Interviewer: The target is human UPF0696 protein C11orf68.

Target sequence: EDGFTAEHLAAEAMAADMDPWLVFDARTTPATELDAWLAKYPPSQVTRYGDPGSPNSEPVGWIAVYGQGYSPNSGDVQGLQAAWEALQTSGRPITPGTLRQLAITHHVLSGKWLMHLAPGFKLDHAWAGIARAVVEGQLQVAKVSPRAKEGGRQVICVYTDDFTDRLGVLEADSAIRAAGIKCLLTYKPDVYTYLGIYRANRWHLCPTLYESRFQLGGSARGSRVLDRANNVELT

Starting minibinder sequence: SETIEVTVTEETSPEEVAEEIVKALEEGAEKVRLTAYGREAIERALEAIIIVAKRLGYRITVTIEREDGKYIITISLEKE

Here is the predicted structure of the unmutated complex.
Amino acid sequence: EDGFTAEHLAAEAMAADMDPWLVFDARTTPATELDAWLAKYPPSQVTRYGDPGSPNSEPVGWIAVYGQGYSPNSGDVQGLQAAWEALQTSGRPITPGTLRQLAITHHVLSGKWLMHLAPGFKLDHAWAGIARAVVEGQLQVAKVSPRAKEGGRQVICVYTDDFTDRLGVLEADSAIRAAGIKCLLTYKPDVYTYLGIYRANRWHLCPTLYESRFQLGGSARGSRVLDRANNVELT
Amino acid sequence: SETIEVTVTEETSPEEVAEEIVKALEEGAEKVRLTAYGREAIERALEAIIIVAKRLGYRITVTIEREDGKYIITISLEKE
């Protein structure tokens, strides 16, 4: 369909990961400084490459907030990738259970709730609510993309440490809703990202495990979460 | 209308709970209510629900509530 486009997108994603990040790290920065930092670096104004009039003069790959309890652990990503290559040549079936077991074996268990918002007040407000939830300990770590040149939608990623911990994933959804977020959320394990498995893939795997929809007044949780692979809806 | 109660513990087999739930629903139960204490029991209950959904072959809706330090999971059948 567009192999050149896919390679271009992959290269841009790698570049963002490698460029400097703007980070508020609650492990080393007092919580009282958060509001000033949010005001200085609203994601709708921080530009990817440091455009004139931006708060940043240098490229920014991501804007992130690390919680007090955040402990980075990507797991054995290289071992995961090697095992994935071996599996593909083995002739064995590749199923969602296969990916789950690879993730467990190599301790690549993180995942993230994703939301996509246009630049502007709604995005900046949502990010501020998420950032406060991270600093207050209801969430562990989040990042938001900077503004792209053409003003496309930006993404907020809210991480959980174990996608196989269904309750933990649901608790993160609840914390996001408690921060006032009403948009659609989707959940993707990092194992799919590290292996380059996107929505259009030859194994027909679905990298999105859950969808969360805001639900006013109908649920103690404040949302309706669909496990699409298993066709179970949680409220 | 009949509600079947199932207690899930850290030692409970999700497969066995799922069989109990499917049997109850086939016998006409309108609701199944699982009670689980603690994170591991809750995970086992959720795993059992996934097995039930696969056996039934249609979407099921689960309400998750917390009461006095325990979780109550209610399975409701949806027609269409």

All structures and binding effects discussed here are predicted, not measured.

The first step is V to A at position 52, in the binder's second helix. What happens?

Designer: The replacement is predicted to be severely deleterious. V52 has no steady contact with the target, yet with alanine the binder cannot be placed with confidence. The contacts do not explain why. The starting design remains the incumbent, our best so far.

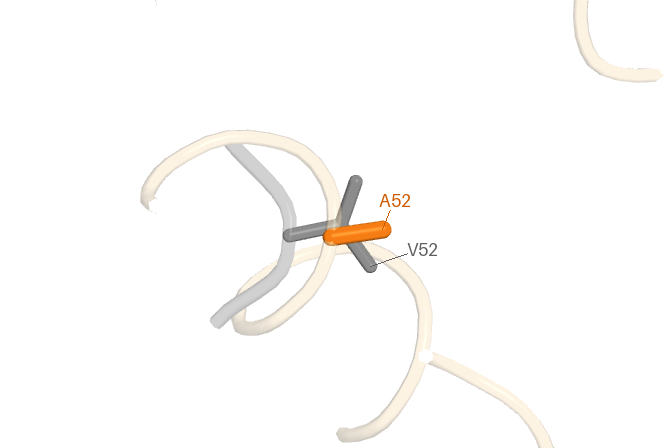
V to A at binder position 52, with no target residue near enough to draw; close-ups show old side chains in gray, new ones in orange and target residues in blue. The close-ups each come from a single predicted structure, whose polar contacts are dashed; a bond that most other predictions lack is treated as absent in the text.

Interviewer: What about I to F at position 50, in the same helix?

Designer: That is predicted to be neutral, so I50 stays. Isoleucine rests against target R166 and N230. Phenylalanine keeps both and also reaches target V232, so there appears to be room for a ring but little reward for it.

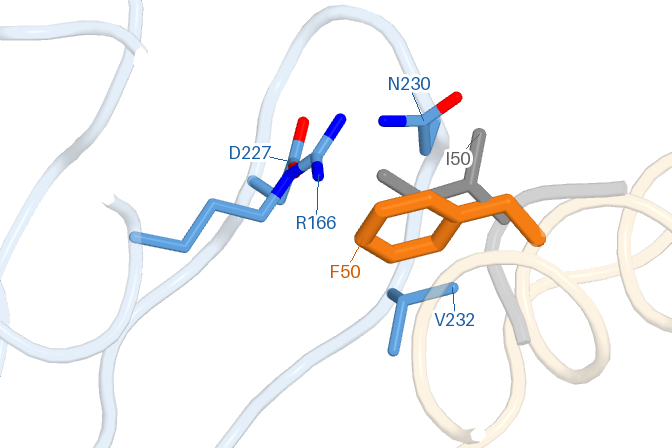
I to F at binder position 50, with target R166, D227, N230 and V232.

Interviewer: And T to V at position 61, in the third strand?

Designer: It is predicted to be very damaging and is dropped. T61 only grazes target R224, E233 and T235. Valine exchanges its hydroxyl for a methyl group, and no reliable binding arrangement emerges. Such light contacts hardly account for so large an effect.

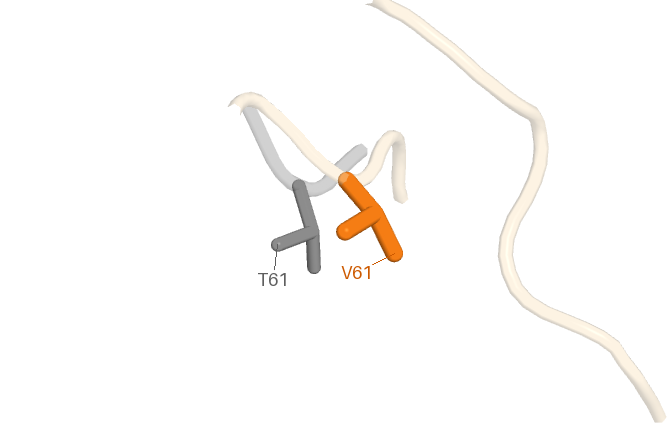
T to V at binder position 61, with the old binder overlaid on the new pose and no target residue near enough to draw.

Interviewer: The next step combines L to W at position 46, E to R at position 67 and I to Y at position 73. How does it fare?

Designer: The combination is predicted to be highly beneficial and becomes the incumbent. In the second helix, L46 lies against target R166, while the broader tryptophan also reaches target L234. In the fourth strand, I73 has no lasting contact, but tyrosine hydrogen-bonds to target R166. Position 67, in the third strand, has no steady partner either way.

The binder also shifts. Its R39 leaves target D165, L167 and E171 for a salt bridge with D162, a hydrogen bond to T164 and packing against I104. Fuller enclosure of target R166 may explain the gain, but no single replacement can take the credit.

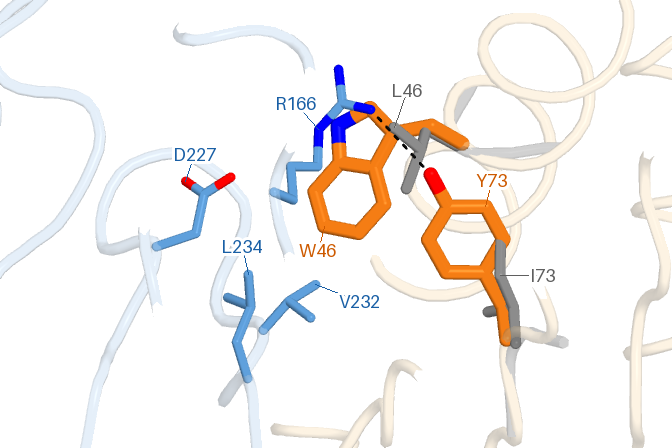
L to W at binder position 46 and I to Y at position 73, with the old binder overlaid on the new pose, beside target R166, D227, V232 and L234.

Interviewer: What does V to A at position 52 do on this incumbent?

Designer: Here it is predicted to be neutral, and it is not kept. Neither side chain engages the target steadily. The contrast with the first step suggests that the improved interface can absorb a change that the original cannot.

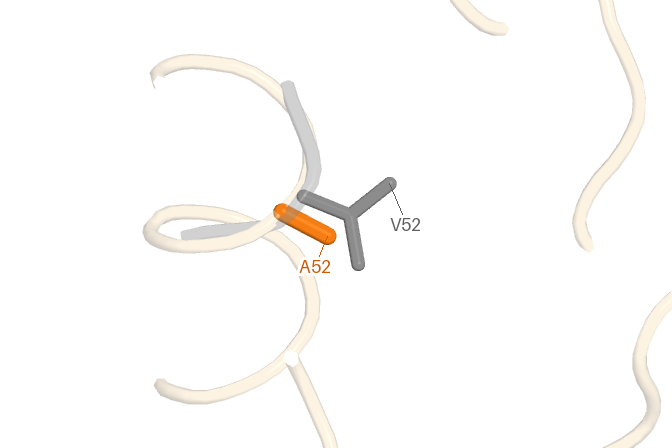
V to A at binder position 52, with no target residue close enough to show.

Interviewer: How about W to L at position 46, R to L at position 66 and Y to T at position 71?

Designer: Together they are predicted to be severely damaging, and the incumbent stands. W46 had been covering target R166 and L234. In the incumbent's third strand, R66 forms a salt bridge with target D165 and leans on L167. In its fourth, Y71 hydrogen-bonds to target D165 and the backbone of R166 and L167. With all three replaced, the binder has no dependable placement, and this step cannot apportion the blame.

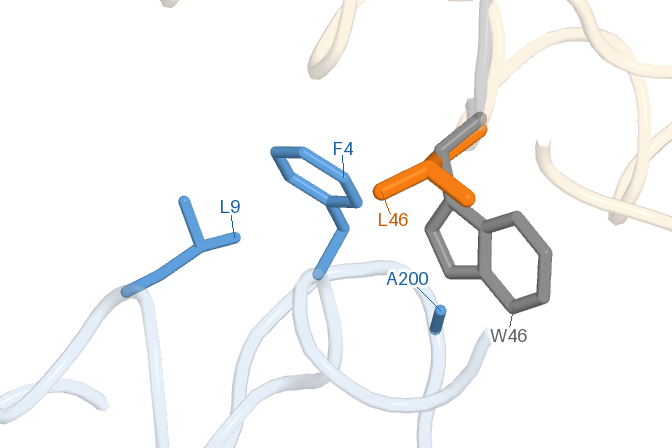
W to L at binder position 46, with the old binder overlaid on the new pose, beside target F4, L9 and A200.

Interviewer: What comes of E to D at position 43, in the second helix?

Designer: This is predicted to be deleterious, so E43 stays. Glutamate forms salt bridges with target R100 and R166, whereas aspartate keeps only R100. A backbone hydrogen bond between binder I64 and target T235 also disappears. Aspartate has the same charge but is one methylene shorter, so reach probably matters here.

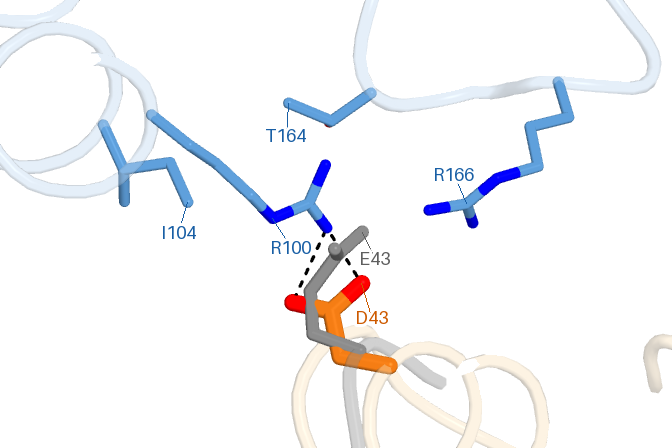
E to D at binder position 43, with target R100, I104, T164 and R166.

Interviewer: And V to A at position 52 together with Y to T at position 71?

Designer: The pair is predicted to be slightly advantageous, and both carry forward. Position 52 still has no steady contact. Threonine gives up the tyrosine's hydrogen bonds to target D165, R166 and L167, while binder I60 gains a backbone hydrogen bond with target N231. Since A52 alone is neutral, the small gain may come from T71, at least in its company. The tyrosine's bonds appear dispensable.

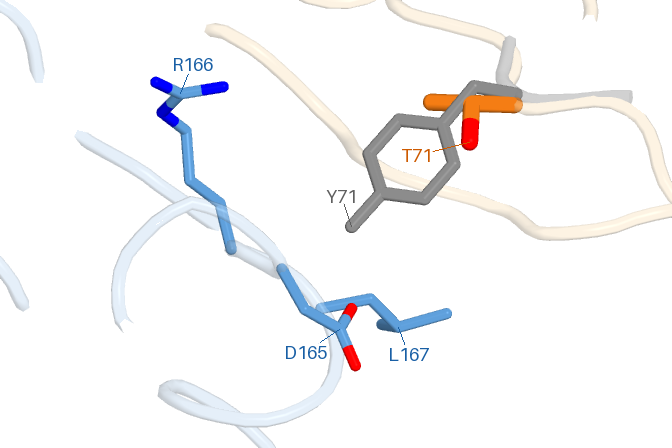
Y to T at binder position 71, with target D165, R166 and L167.

Interviewer: Next come E to R at position 20, in the first helix, and T to V at position 61. What is the result?

Designer: They are predicted to be tolerated, with no gain, and neither is kept. Position 20 has no regular target partner with either charge. T61 brushes target E233 and T235, and valine settles against E233. The valine that upsets the starting design is thus accommodated in this setting.

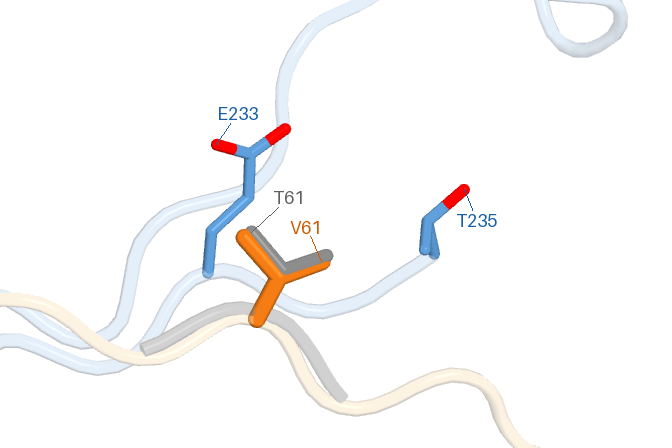
T to V at binder position 61, with target E233 and T235.

Interviewer: What about R to K at position 66 and R to E at position 67?

Designer: The effect is predicted to be neutral, leaving the incumbent in place. Lysine loses the arginine's salt bridge with target D165 and only skims L167, while position 67 stays unengaged. Binder E43 picks up contact with target I104. The salt bridge from position 66 therefore seems optional, although lysine does preserve the positive charge.

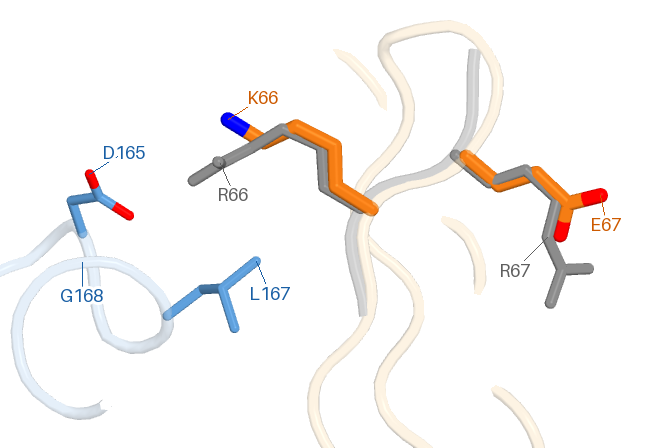
R to K at binder position 66 and R to E at position 67, with target D165, L167 and G168.

Interviewer: Suppose those two replacements come with T to L at position 71?

Designer: That set is also predicted to be neutral and is not adopted. K66 again lets go of target D165 and loosens against L167. Leucine at 71, like threonine, finds no steady partner, so its added hydrophobic surface apparently goes unused by the target.

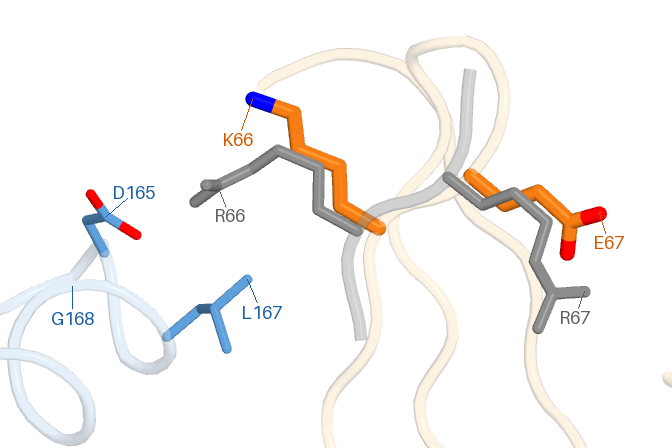
R to K at binder position 66 and R to E at position 67, beside target D165, L167 and G168.

Interviewer: How do E to K at position 26 and T to V at position 61 fare?

Designer: They are predicted to be tolerated without improving on the incumbent, which stays. Position 26, in the first helix, makes no sustained target contact before or after. V61 again turns a light touch on target E233 into packing, with no evident reward.

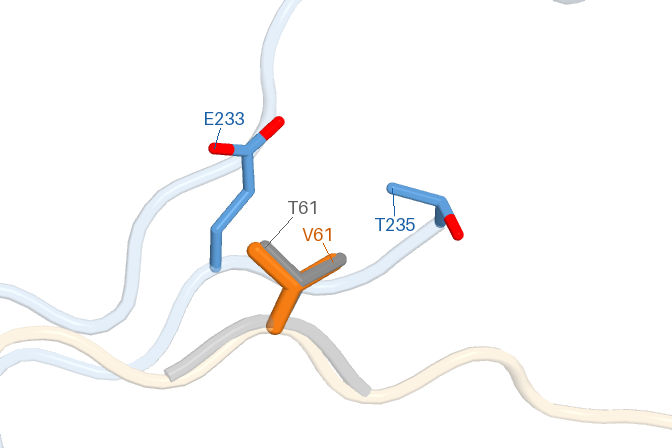
T to V at binder position 61, beside target E233 and T235.

Interviewer: And R to K at position 66, R to E at position 67 and T to I at position 71?

Designer: This step is predicted to be neutral, so nothing carries forward. K66 lacks the bridge to target D165 and only grazes L167, and neither 67 nor 71 holds the target before or after. Isoleucine's different branching seems to offer no more than leucine does.

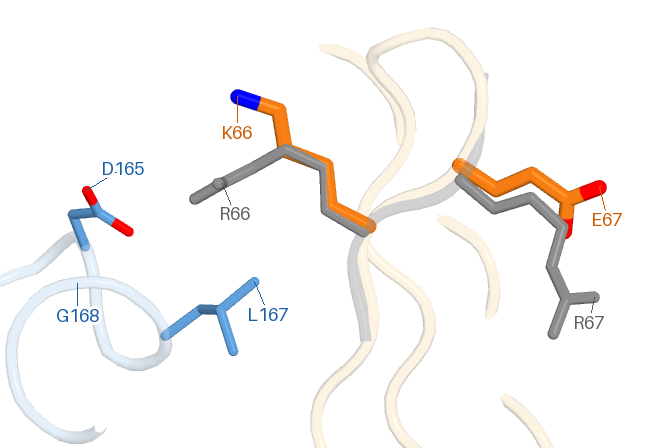
R to K at binder position 66 and R to E at position 67, shown with target D165, L167 and G168.

Interviewer: What happens with Y to H at position 58, in the loop before the third strand, and T to M at position 71?

Designer: The pair is predicted to be slightly beneficial and gives a new incumbent. Histidine brushes target N231 just as tyrosine does, and methionine, like threonine, has no steady contact. Elsewhere, binder R39 loses its packing with target I104, binder E47 its salt bridge with target R100, and binder I64 its packing with target R166. The contacts do not explain the gain, and neither replacement is tested alone.

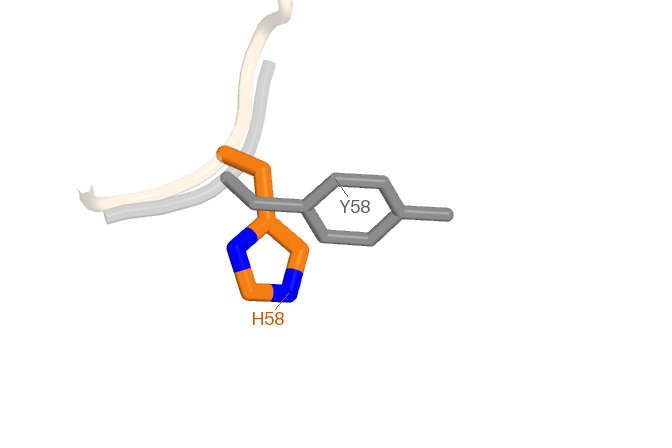
Y to H at binder position 58, with no target residue near enough to draw.

Interviewer: What about H to Y at position 58, R to E at position 67 and M to T at position 71?

Designer: Those are predicted to be mildly deleterious and are dropped. Position 58 touches target N231 lightly either way, and 67 and 71 remain without steady partners. Binder R39 and I64 regain their packing with target I104 and R166, respectively. The result agrees with the previous step and shows that added contacts need not mean better predicted binding.

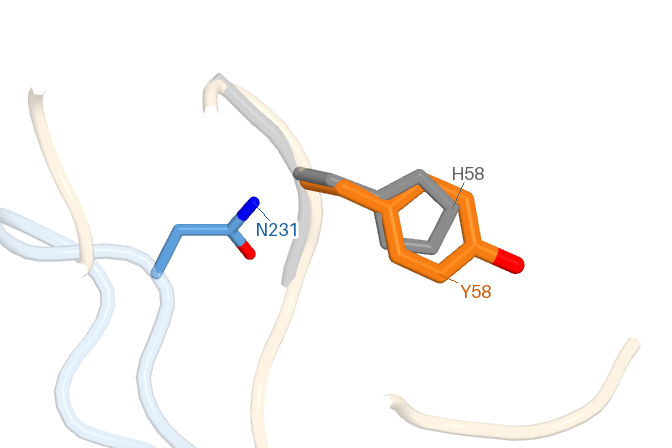
H to Y at binder position 58, with target N231.

Interviewer: Which design is best overall?

Designer: The incumbent from the fourteenth step. It carries L to W at position 46, V to A at 52, Y to H at 58, E to R at 67, Y to M at 71 and I to Y at 73. Together these are predicted to be highly advantageous over the start, and the modelled interface is confident.

Final sequence: SETIEVTVTEETSPEEVAEEIVKALEEGAEKVRLTAYGREAIERAWEAIIIAAKRLGHRITVTIERRDGKMIYTISLEKE

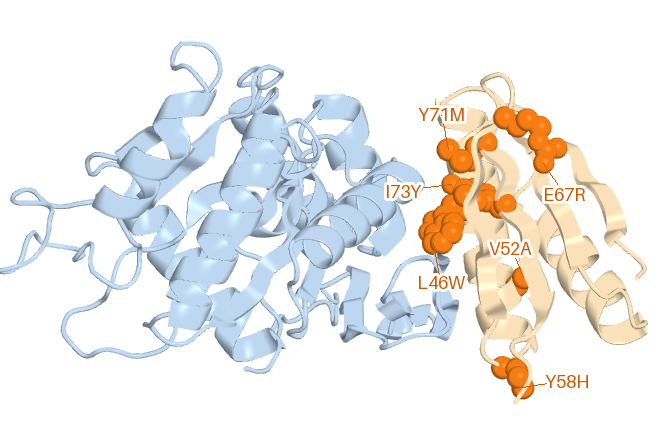
The whole final complex, with the target in pale blue, the binder in pale orange and side chains that differ from the start as orange spheres.

Interviewer: So what does this target want from a binder?

Designer: The predictions favor a strand that pairs with the target's end strand. Binder I60, V62 and I64 make backbone hydrogen bonds along target N231, E233 and T235, while their hydrophobic side chains meet V232, L234 and L167. Nearby, binder R59 lies against target L226 and N231, and from the helix binder R39 engages target D162 and T164. None of these binder positions is varied, so their roles rest on the modelled contacts.

Around target R166, the predictions favor a large aromatic at binder position 46 together with a hydrogen-bonding tyrosine at 73, and a glutamate at 43 long enough to bridge target R100 and R166. Binder position 50 accepts isoleucine or phenylalanine, and 66 accepts arginine or lysine. Position 71 needs no steady contact, though methionine there with histidine at 58 has a slight edge.

They argue against shortening E43 and against stripping W46, R66 and Y71 together. They also call for care at positions 52 and 61, where replacements tolerated in later designs are predicted to be very damaging in the starting one.